Student: How can a small helical binder hold a surface that sets a greasy patch among lysines, glutamates and exposed backbone? That is the problem at this site on a Lactobacillus acetyltransferase.

The target: MKMEDAVQQLVAQNQRLLQNLNTERHCKCEINQLIGEIIGKKIPSSTEIRLPFYTDFGRNIKIGKNVFINSNVMLADEGGIVIEDGVKIGSNVQILSVDTVLSSKKVIIKKGAKIGSGSIIYPGVVIGRNAKILPGSIVKHSIEDNSICKE

The starting binder: GRPITPREQRYLRIIEIALENARDTLEEYSRRPLDGFERRLFRSQQAIYRRFSAPKDEVLREVA

Predicted complex (target, then binder):
Amino acid sequence: MKMEDAVQQLVAQNQRLLQNLNTERHCKCEINQLIGEIIGKKIPSSTEIRLPFYTDFGRNIKIGKNVFINSNVMLADEGGIVIEDGVKIGSNVQILSVDTVLSSKKVIIKKGAKIGSGSIIYPGVVIGRNAKILPGSIVKHSIEDNSICKE
Amino acid sequence: GRPITPREQRYLRIIEIALENARDTLEEYSRRPLDGFERRLFRSQQAIYRRFSAPKDEVLREVA
Repeated sequence: MKMEDAVQQLVAQNQRLLQNLNTERHCKCEINQLIGEIIGKKIPSSTEIRLPFYTDFGRNIKIGKNVFINSNVMLADEGGIVIEDGVKIGSNVQILSVDTVLSSKKVIIKKGAKIGSGSIIYPGVVIGRNAKILPGSIVKHSIEDNSICKE
Repeated sequence: GRPITPREQRYLRIIEIALENARDTLEEYSRRPLDGFERRLFRSQQAIYRRFSAPKDEVLREVA
């Protein structure tokens, strides 16, 4: 099989998994398994992800233990997204690791950080340990440990 | 060699992400006992790693 065909099949597989995840009924076990297939690794049993859940590719996401991700979160992960232990992400959050097709920058959400609903996290941003991002914030710059972001 | 086209650059990036993802899972899962679902993921990641190693090398040779 040509390289192009193999890549296209892998991307299509991700899209089929996302479509199944978000359009069919699932018990908690099925949700965790489908997300594990999307990410390429079983998610910790202590981590909960509510639906709908969206990714660009899925295979550039790392999710720790005791994480909570509320509904309608988008992880644009081509540039890499790391979500460390104990992070809580509100509904309708967008985490963006890509600003163009040719440009990507890893996003790191450090241990215990809380991301308020409706917030947008820009490429290359590091959210510090136990930082609190207030709802509706547009975060274009890294946030220090234990700080509160209001915009 | 010729410049890598934007399409070829995207394909190489996707391959690199998939290989790194697979390698990461294979390394972790080789260190401990696995449940049935994890064994299935392990096999899937092995297949991805084997499948994509050669195409990446081939594209790089063509560009050089």

Tutor: Each kind of surface needs its own chemistry. All structures and outcomes here come from a predictive model, and real binding may differ.

Student: What about D24E? The binder's D24 forms a salt bridge with target K41.

Tutor: Computed binding is essentially unchanged. The longer acid pairs with target K62 instead, apparently an even trade. The starting design remains the incumbent, our best so far.

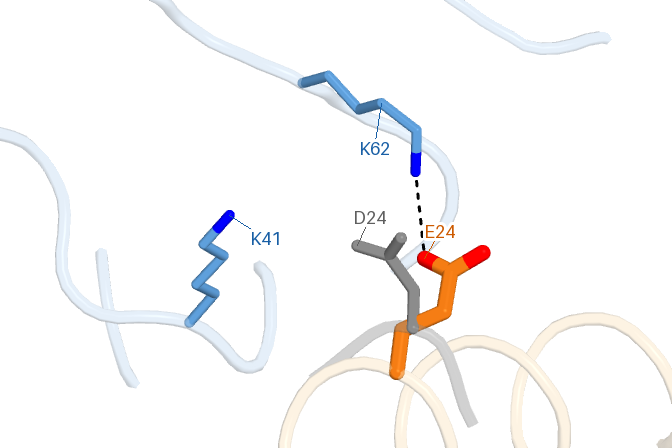
D24E near target K41 and K62, with the old side chain gray, the new one orange and target residues blue. Throughout, dashed lines are the polar contacts of just the one model drawn; the description keeps to bonds found in a majority of the models.

Student: Take R13K, Y29V and L41F. The old residues respectively bridge to target E78, contact target K41 and K42, and lie against target G36, E37, K41 and K42.

Tutor: Predicted affinity decreases sharply. No reliable binding pose emerges, so contacts cannot identify the culprit.

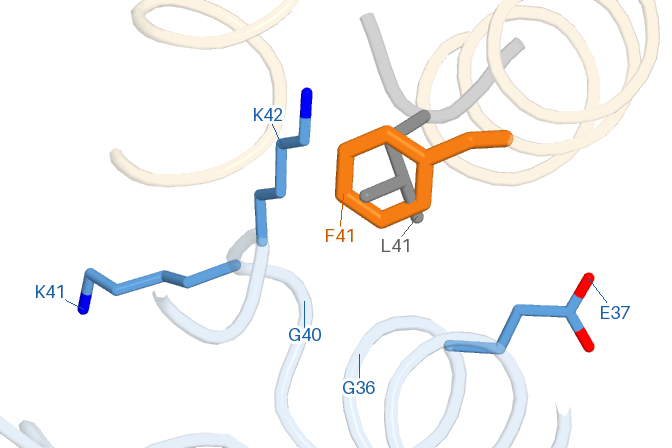
L41F with target G36, E37, K41 and K42.

Student: And R10H, D24N and Q45F? The first two positions bridge to target E78 and K41, while Q45 hydrogen-bonds to target R59 and the G40 backbone.

Tutor: Computed binding goes down steeply. H10 hydrogen-bonds to target E78, N24 grazes target K62, and F45 rests on target G40. Losing both salt bridges and the glutamine's hydrogen bonds probably outweighs these replacements.

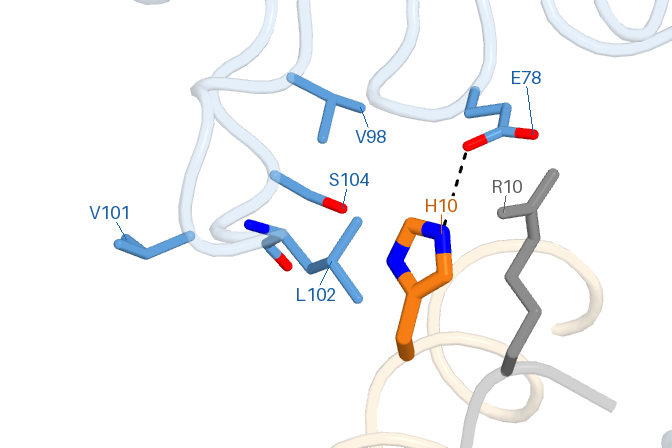
R10H with target E78 and L102.

Student: What does E8D do? Binder E8 has no consistent target contact.

Tutor: Predicted affinity increases, making this the incumbent. D8 only brushes target M3, and binder L12 now packs against that methionine. The helix may settle differently, though the contacts explain little.

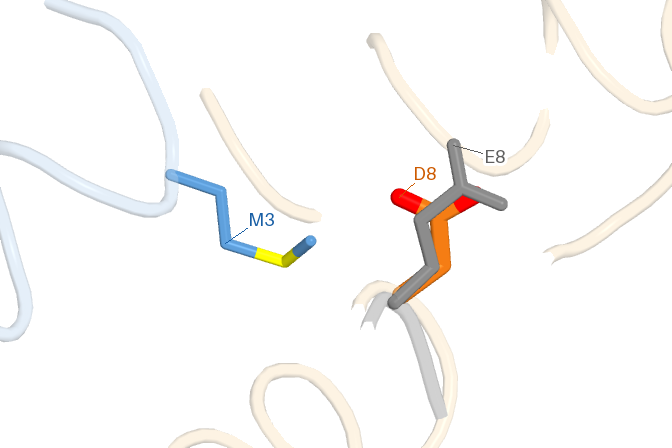
E8D near target M3, with the old binder overlaid on the new pose.

Student: How about A18Q? That alanine has a backbone hydrogen bond with target N60.

Tutor: The predicted effect is negative. Q18 keeps that bond and reaches target R59, but binder R7 loses its salt bridge to target E4. The larger side chain may nudge the helix.

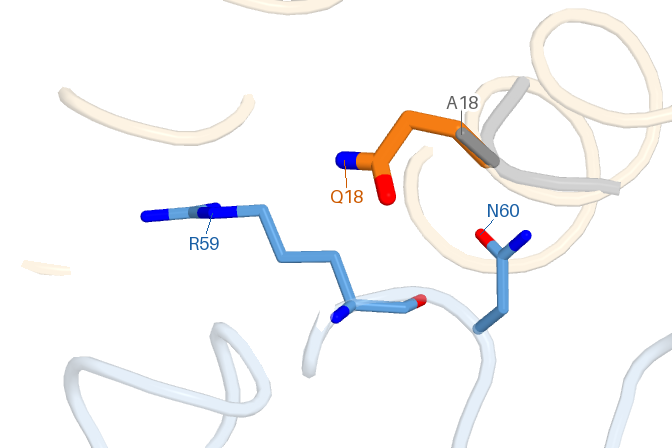
A18Q with target R59 and N60.

Student: Consider R7K, I14M and E28Q. R7 and E28 pair with target E4 and K41; I14 sits against target V7, F57 and E78.

Tutor: The set is predicted to destabilize the complex. M14 retains the packing, but a backbone hydrogen bond to target N60 and both salt bridges disappear. Weaker charge pairing is a plausible cause.

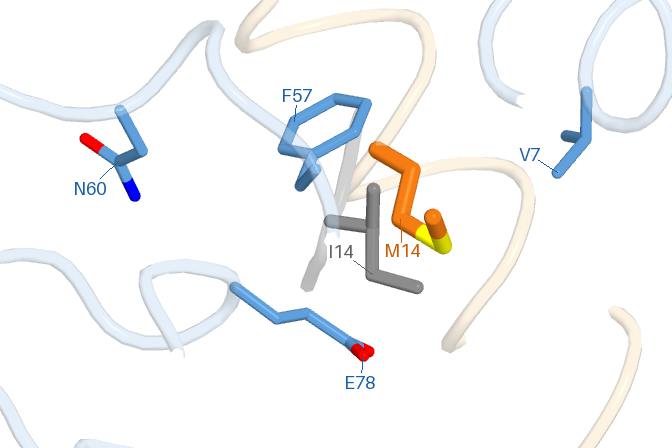
I14M with target V7, F57, N60 and E78.

Student: What of Y11V, L41Y and F52Y? Y11 covers target M3, E4 and V7; L41 meets target E37 and G40 through K42; F52 contacts target A6 and L10.

Tutor: Computed binding goes down dramatically, with no dependable pose. Both sets that put a ring at binder position 41 end this way, suggesting crowding, although neither isolates it.

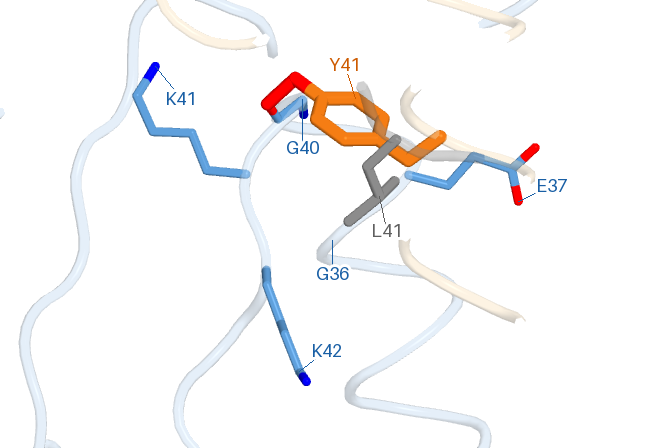
L41Y with target E37, G40, K41 and K42.

Student: Now R10I, Y11S and R13Y. R10 bridges to target E78, Y11 spans target M3, E4 and V7, and R13 hydrogen-bonds to target L102 and S104.

Tutor: Predicted affinity decreases. I10 touches only target L102, and S11 only target M3. Y13 hydrogen-bonds to target S104 and the E78 backbone, which seemingly cannot repay the lost charge and packing.

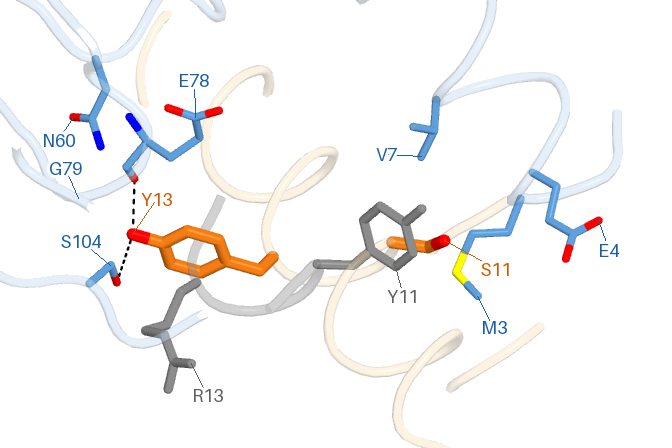
R13Y and Y11S with target M3, V7, E78 and S104.

Student: What happens with E28Q, F37L and F52E? E28 pairs with target K41, F37 lies on target Q33, E37 and K42, and F52 on target A6 and L10.

Tutor: The predicted effect is strongly negative. Q28 manages a hydrogen bond and L37 keeps most of its packing, but E52 scarcely reaches target A6. An acid probably suits that nonpolar patch poorly.

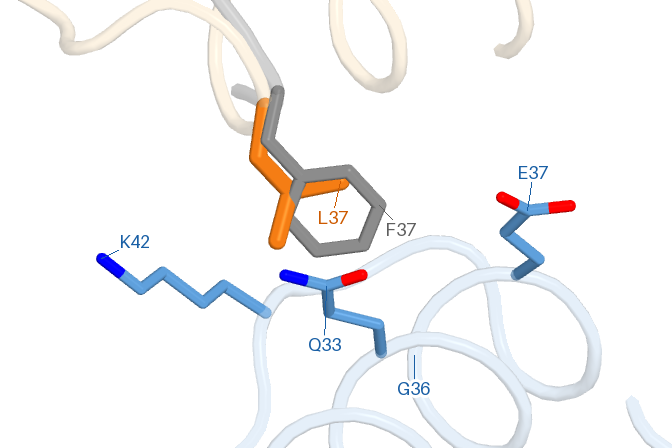
F37L with target Q33, E37 and K42.

Student: And E28Q alone, editing that partner of target K41?

Tutor: Computed binding goes down. The neutral amide hardly meets the lysine, and binder D24 loses its bridge to target K62. With the edit isolated, we have better evidence that this charge matters.

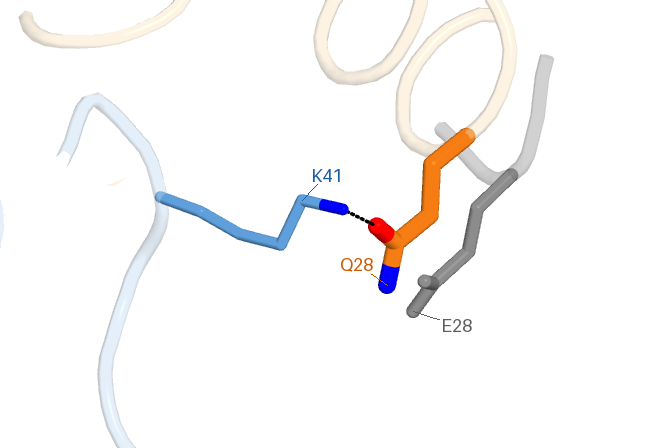
E28Q with target K41.

Student: Suppose we make E38L, L41R and F52L. E38 leans on target K42, L41 on the target stretch around G40, and F52 on target A6 and L10.

Tutor: Together they are predicted to destabilize the complex. L52 keeps both partners, L38 loses contact, and R41 trades its packing for a hydrogen bond to the target's G36 backbone. Removing an acid and adding a base near the target's lysines may be costly.

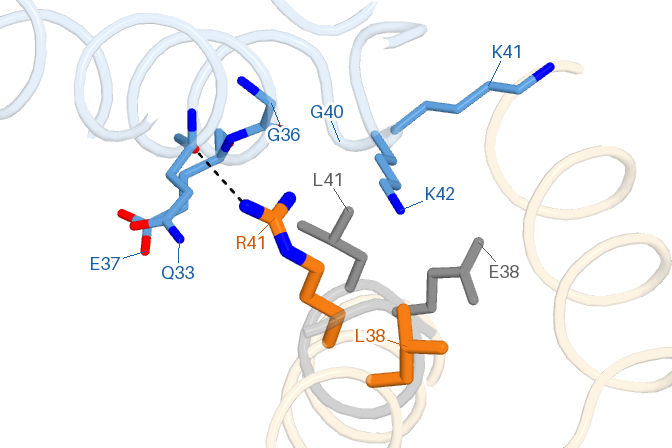
L41R and E38L with target G36, K41 and K42.

Student: What about D8E, F37Y and Q45F? D8 skims target M3, F37 touches target Q33, E37 and K42, and Q45 hydrogen-bonds to target G40 and R59.

Tutor: Predicted affinity decreases greatly. E8 packs against target M3 and Y37 bonds to the target's Q33 backbone, but F45 cannot make the glutamine's hydrogen bonds. Q45F is again a suspect, though this set also undoes the helpful E8D.

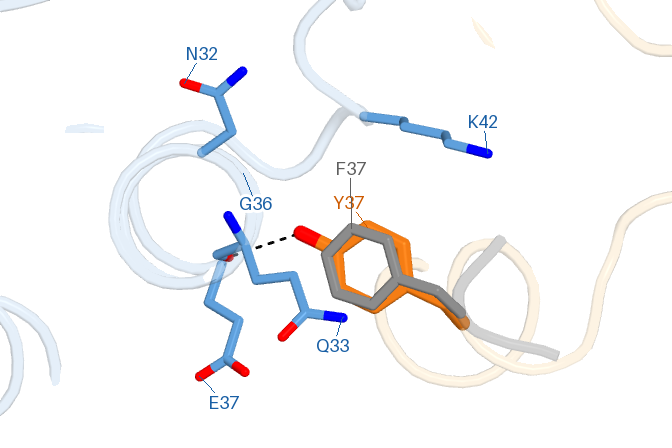
F37Y with target Q33, E37 and K42.

Student: Take Y29F, S44E and R51K. Y29 contacts target K41 and the K42 backbone, S44 hydrogen-bonds to target R59, and R51 rests on target M1 and A6.

Tutor: Computed binding holds about level, so the incumbent stays. F29 loses its contacts, E44 bridges to target R59, and K51 hydrogen-bonds to target Q9. Gains and losses may cancel.

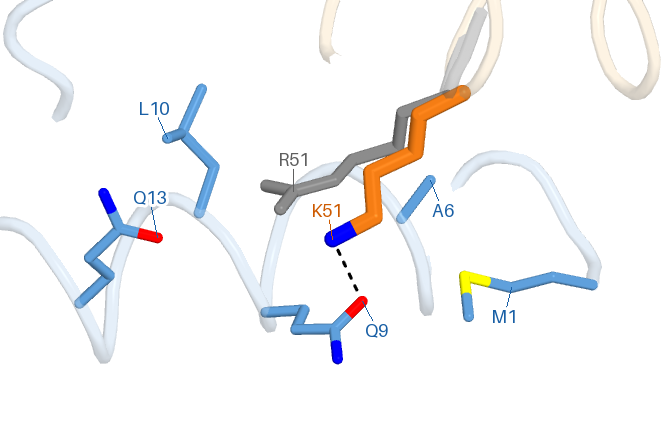
R51K with target M1, A6 and Q9.

Student: How do D8N, I14N and I17V fare? D8 is just beside target M3, I14 packs against target V7, F57 and E78, and I17 against target N60, G79 and G80.

Tutor: The predicted effect is heavily negative. N8 touches target M3, and V17 shifts toward target F57 and R59. N14 stays against target V7 and F57, where burying a polar amide is probably expensive.

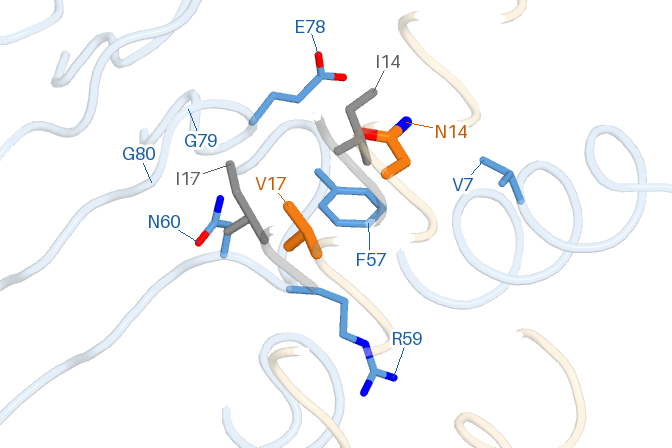
I17V and I14N with target V7, F57, N60 and G79.

Student: And E38D? Binder E38 lies along target K42.

Tutor: Computed binding goes down a long way. D38 gains a salt bridge to that lysine, yet binder D24 and E28 lose theirs to target K62 and K41. The shorter acid may pull the binder out of position.

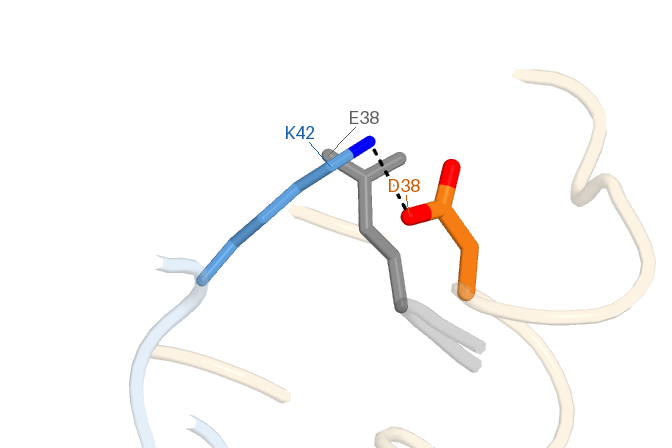
E38D with target K42.

Student: Consider F37E, S44T and I48T. F37 covers target Q33, E37 and K42, S44 hydrogen-bonds to target R59, and I48 grazes target L10 and R59.

Tutor: These are predicted to stabilize the complex, and become the incumbent. Binder E37 lies against target K42, and T48 hydrogen-bonds to target R59 as positions 44 and 45 stop doing so. An acid near lysine and a hydroxyl near arginine both make sense, but credit cannot be divided.

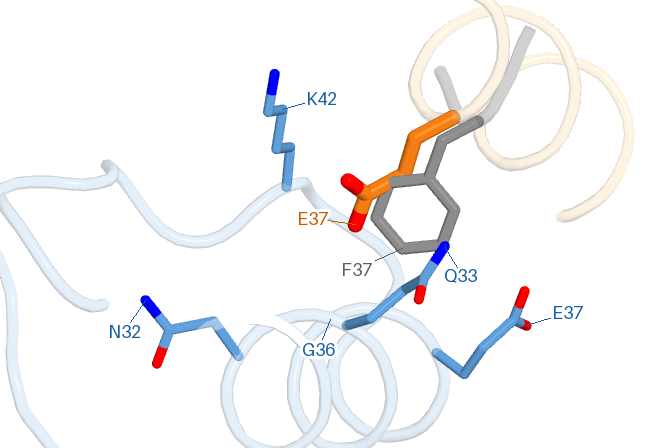
F37E with target Q33, E37 and K42.

Student: What does T25V do? Binder T25 packs against target K41.

Tutor: Predicted affinity scarcely moves, and the incumbent stands. The similarly shaped valine makes the same contact, so the hydroxyl seems dispensable.

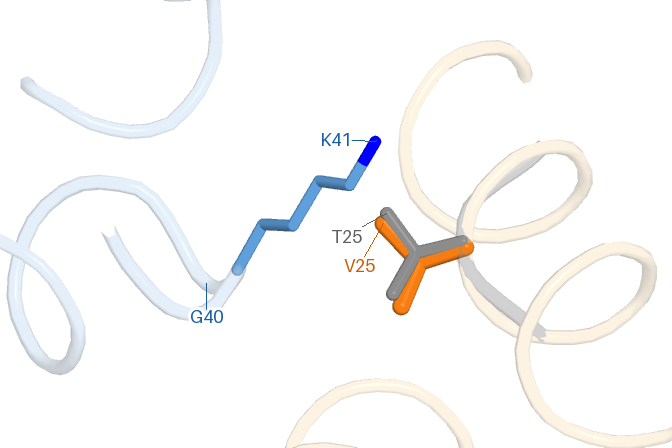
T25V with target G40 and K41.

Student: What of R51I, P55A and V59F? R51 touches target A6 and L10 and hydrogen-bonds to target Q9 and Q13; the other two touch target M3.

Tutor: Computed binding goes up, and all three are kept. I51 makes only slight contact, while A55 and F59 pack against target M3. Binder E58 gains a hydrogen bond to the target's M1 backbone, and binder Q45 regains target R59. Replacing proline may regularize the helix, and the ring may cover methionine better, but neither is tested alone.

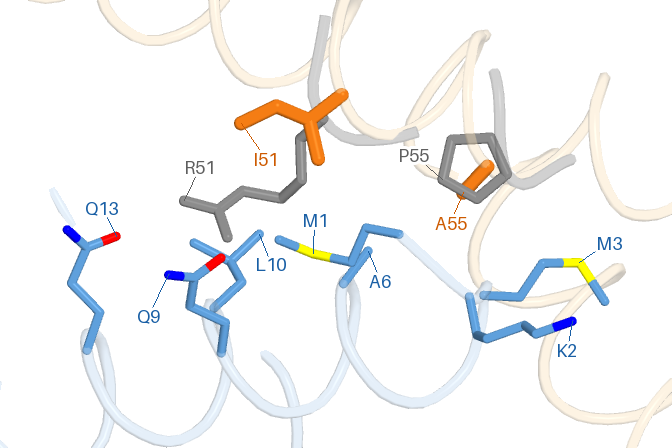
R51I and P55A with target M1, M3, A6 and Q9.

Student: Which design is best overall?

Tutor: That one, combining E8D, F37E, S44T, I48T, R51I, P55A and V59F. Its predicted affinity is far above the start's, with a confidently modelled interface.

Its sequence: GRPITPRDQRYLRIIEIALENARDTLEEYSRRPLDGEERRLFRTQQATYRIFSAAKDEFLREVA

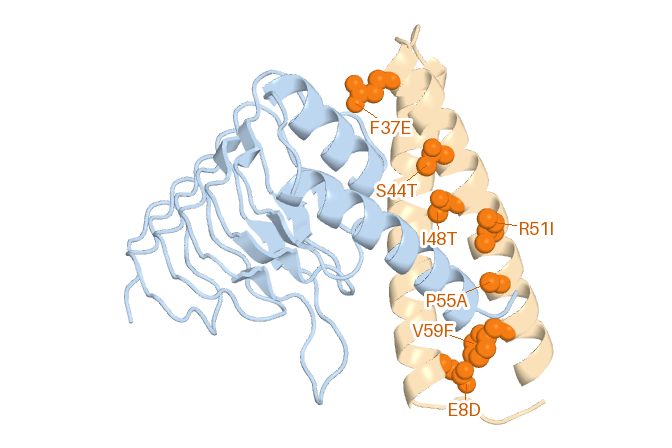
The final complex, with the target pale blue, the binder pale orange and side chains that differ from the start as orange spheres.

Student: So what does this target want?

Tutor: The predictions favor nonpolar cover for target M3, A6, V7, L10 and F57, supplied by binder Y11, I14, I15, F52 and F59. Around it, they favor binder arginines at 7 and 10 facing target E4 and E78, and binder acids near the lysines, especially E28 by target K41 and E38 by target K42. Binder L41 fits the stretch around target G40, while binder Q45 and T48 offer hydrogen bonds to target R59.

Single edits argue against glutamine at binder position 18 or 28 and aspartate at 38. Grouped edits warn, less certainly, against rings at 41 or 45 and strongly polar side chains at 14 or 52. A new salt bridge can come with lower predicted affinity, so judge each edit across the whole interface.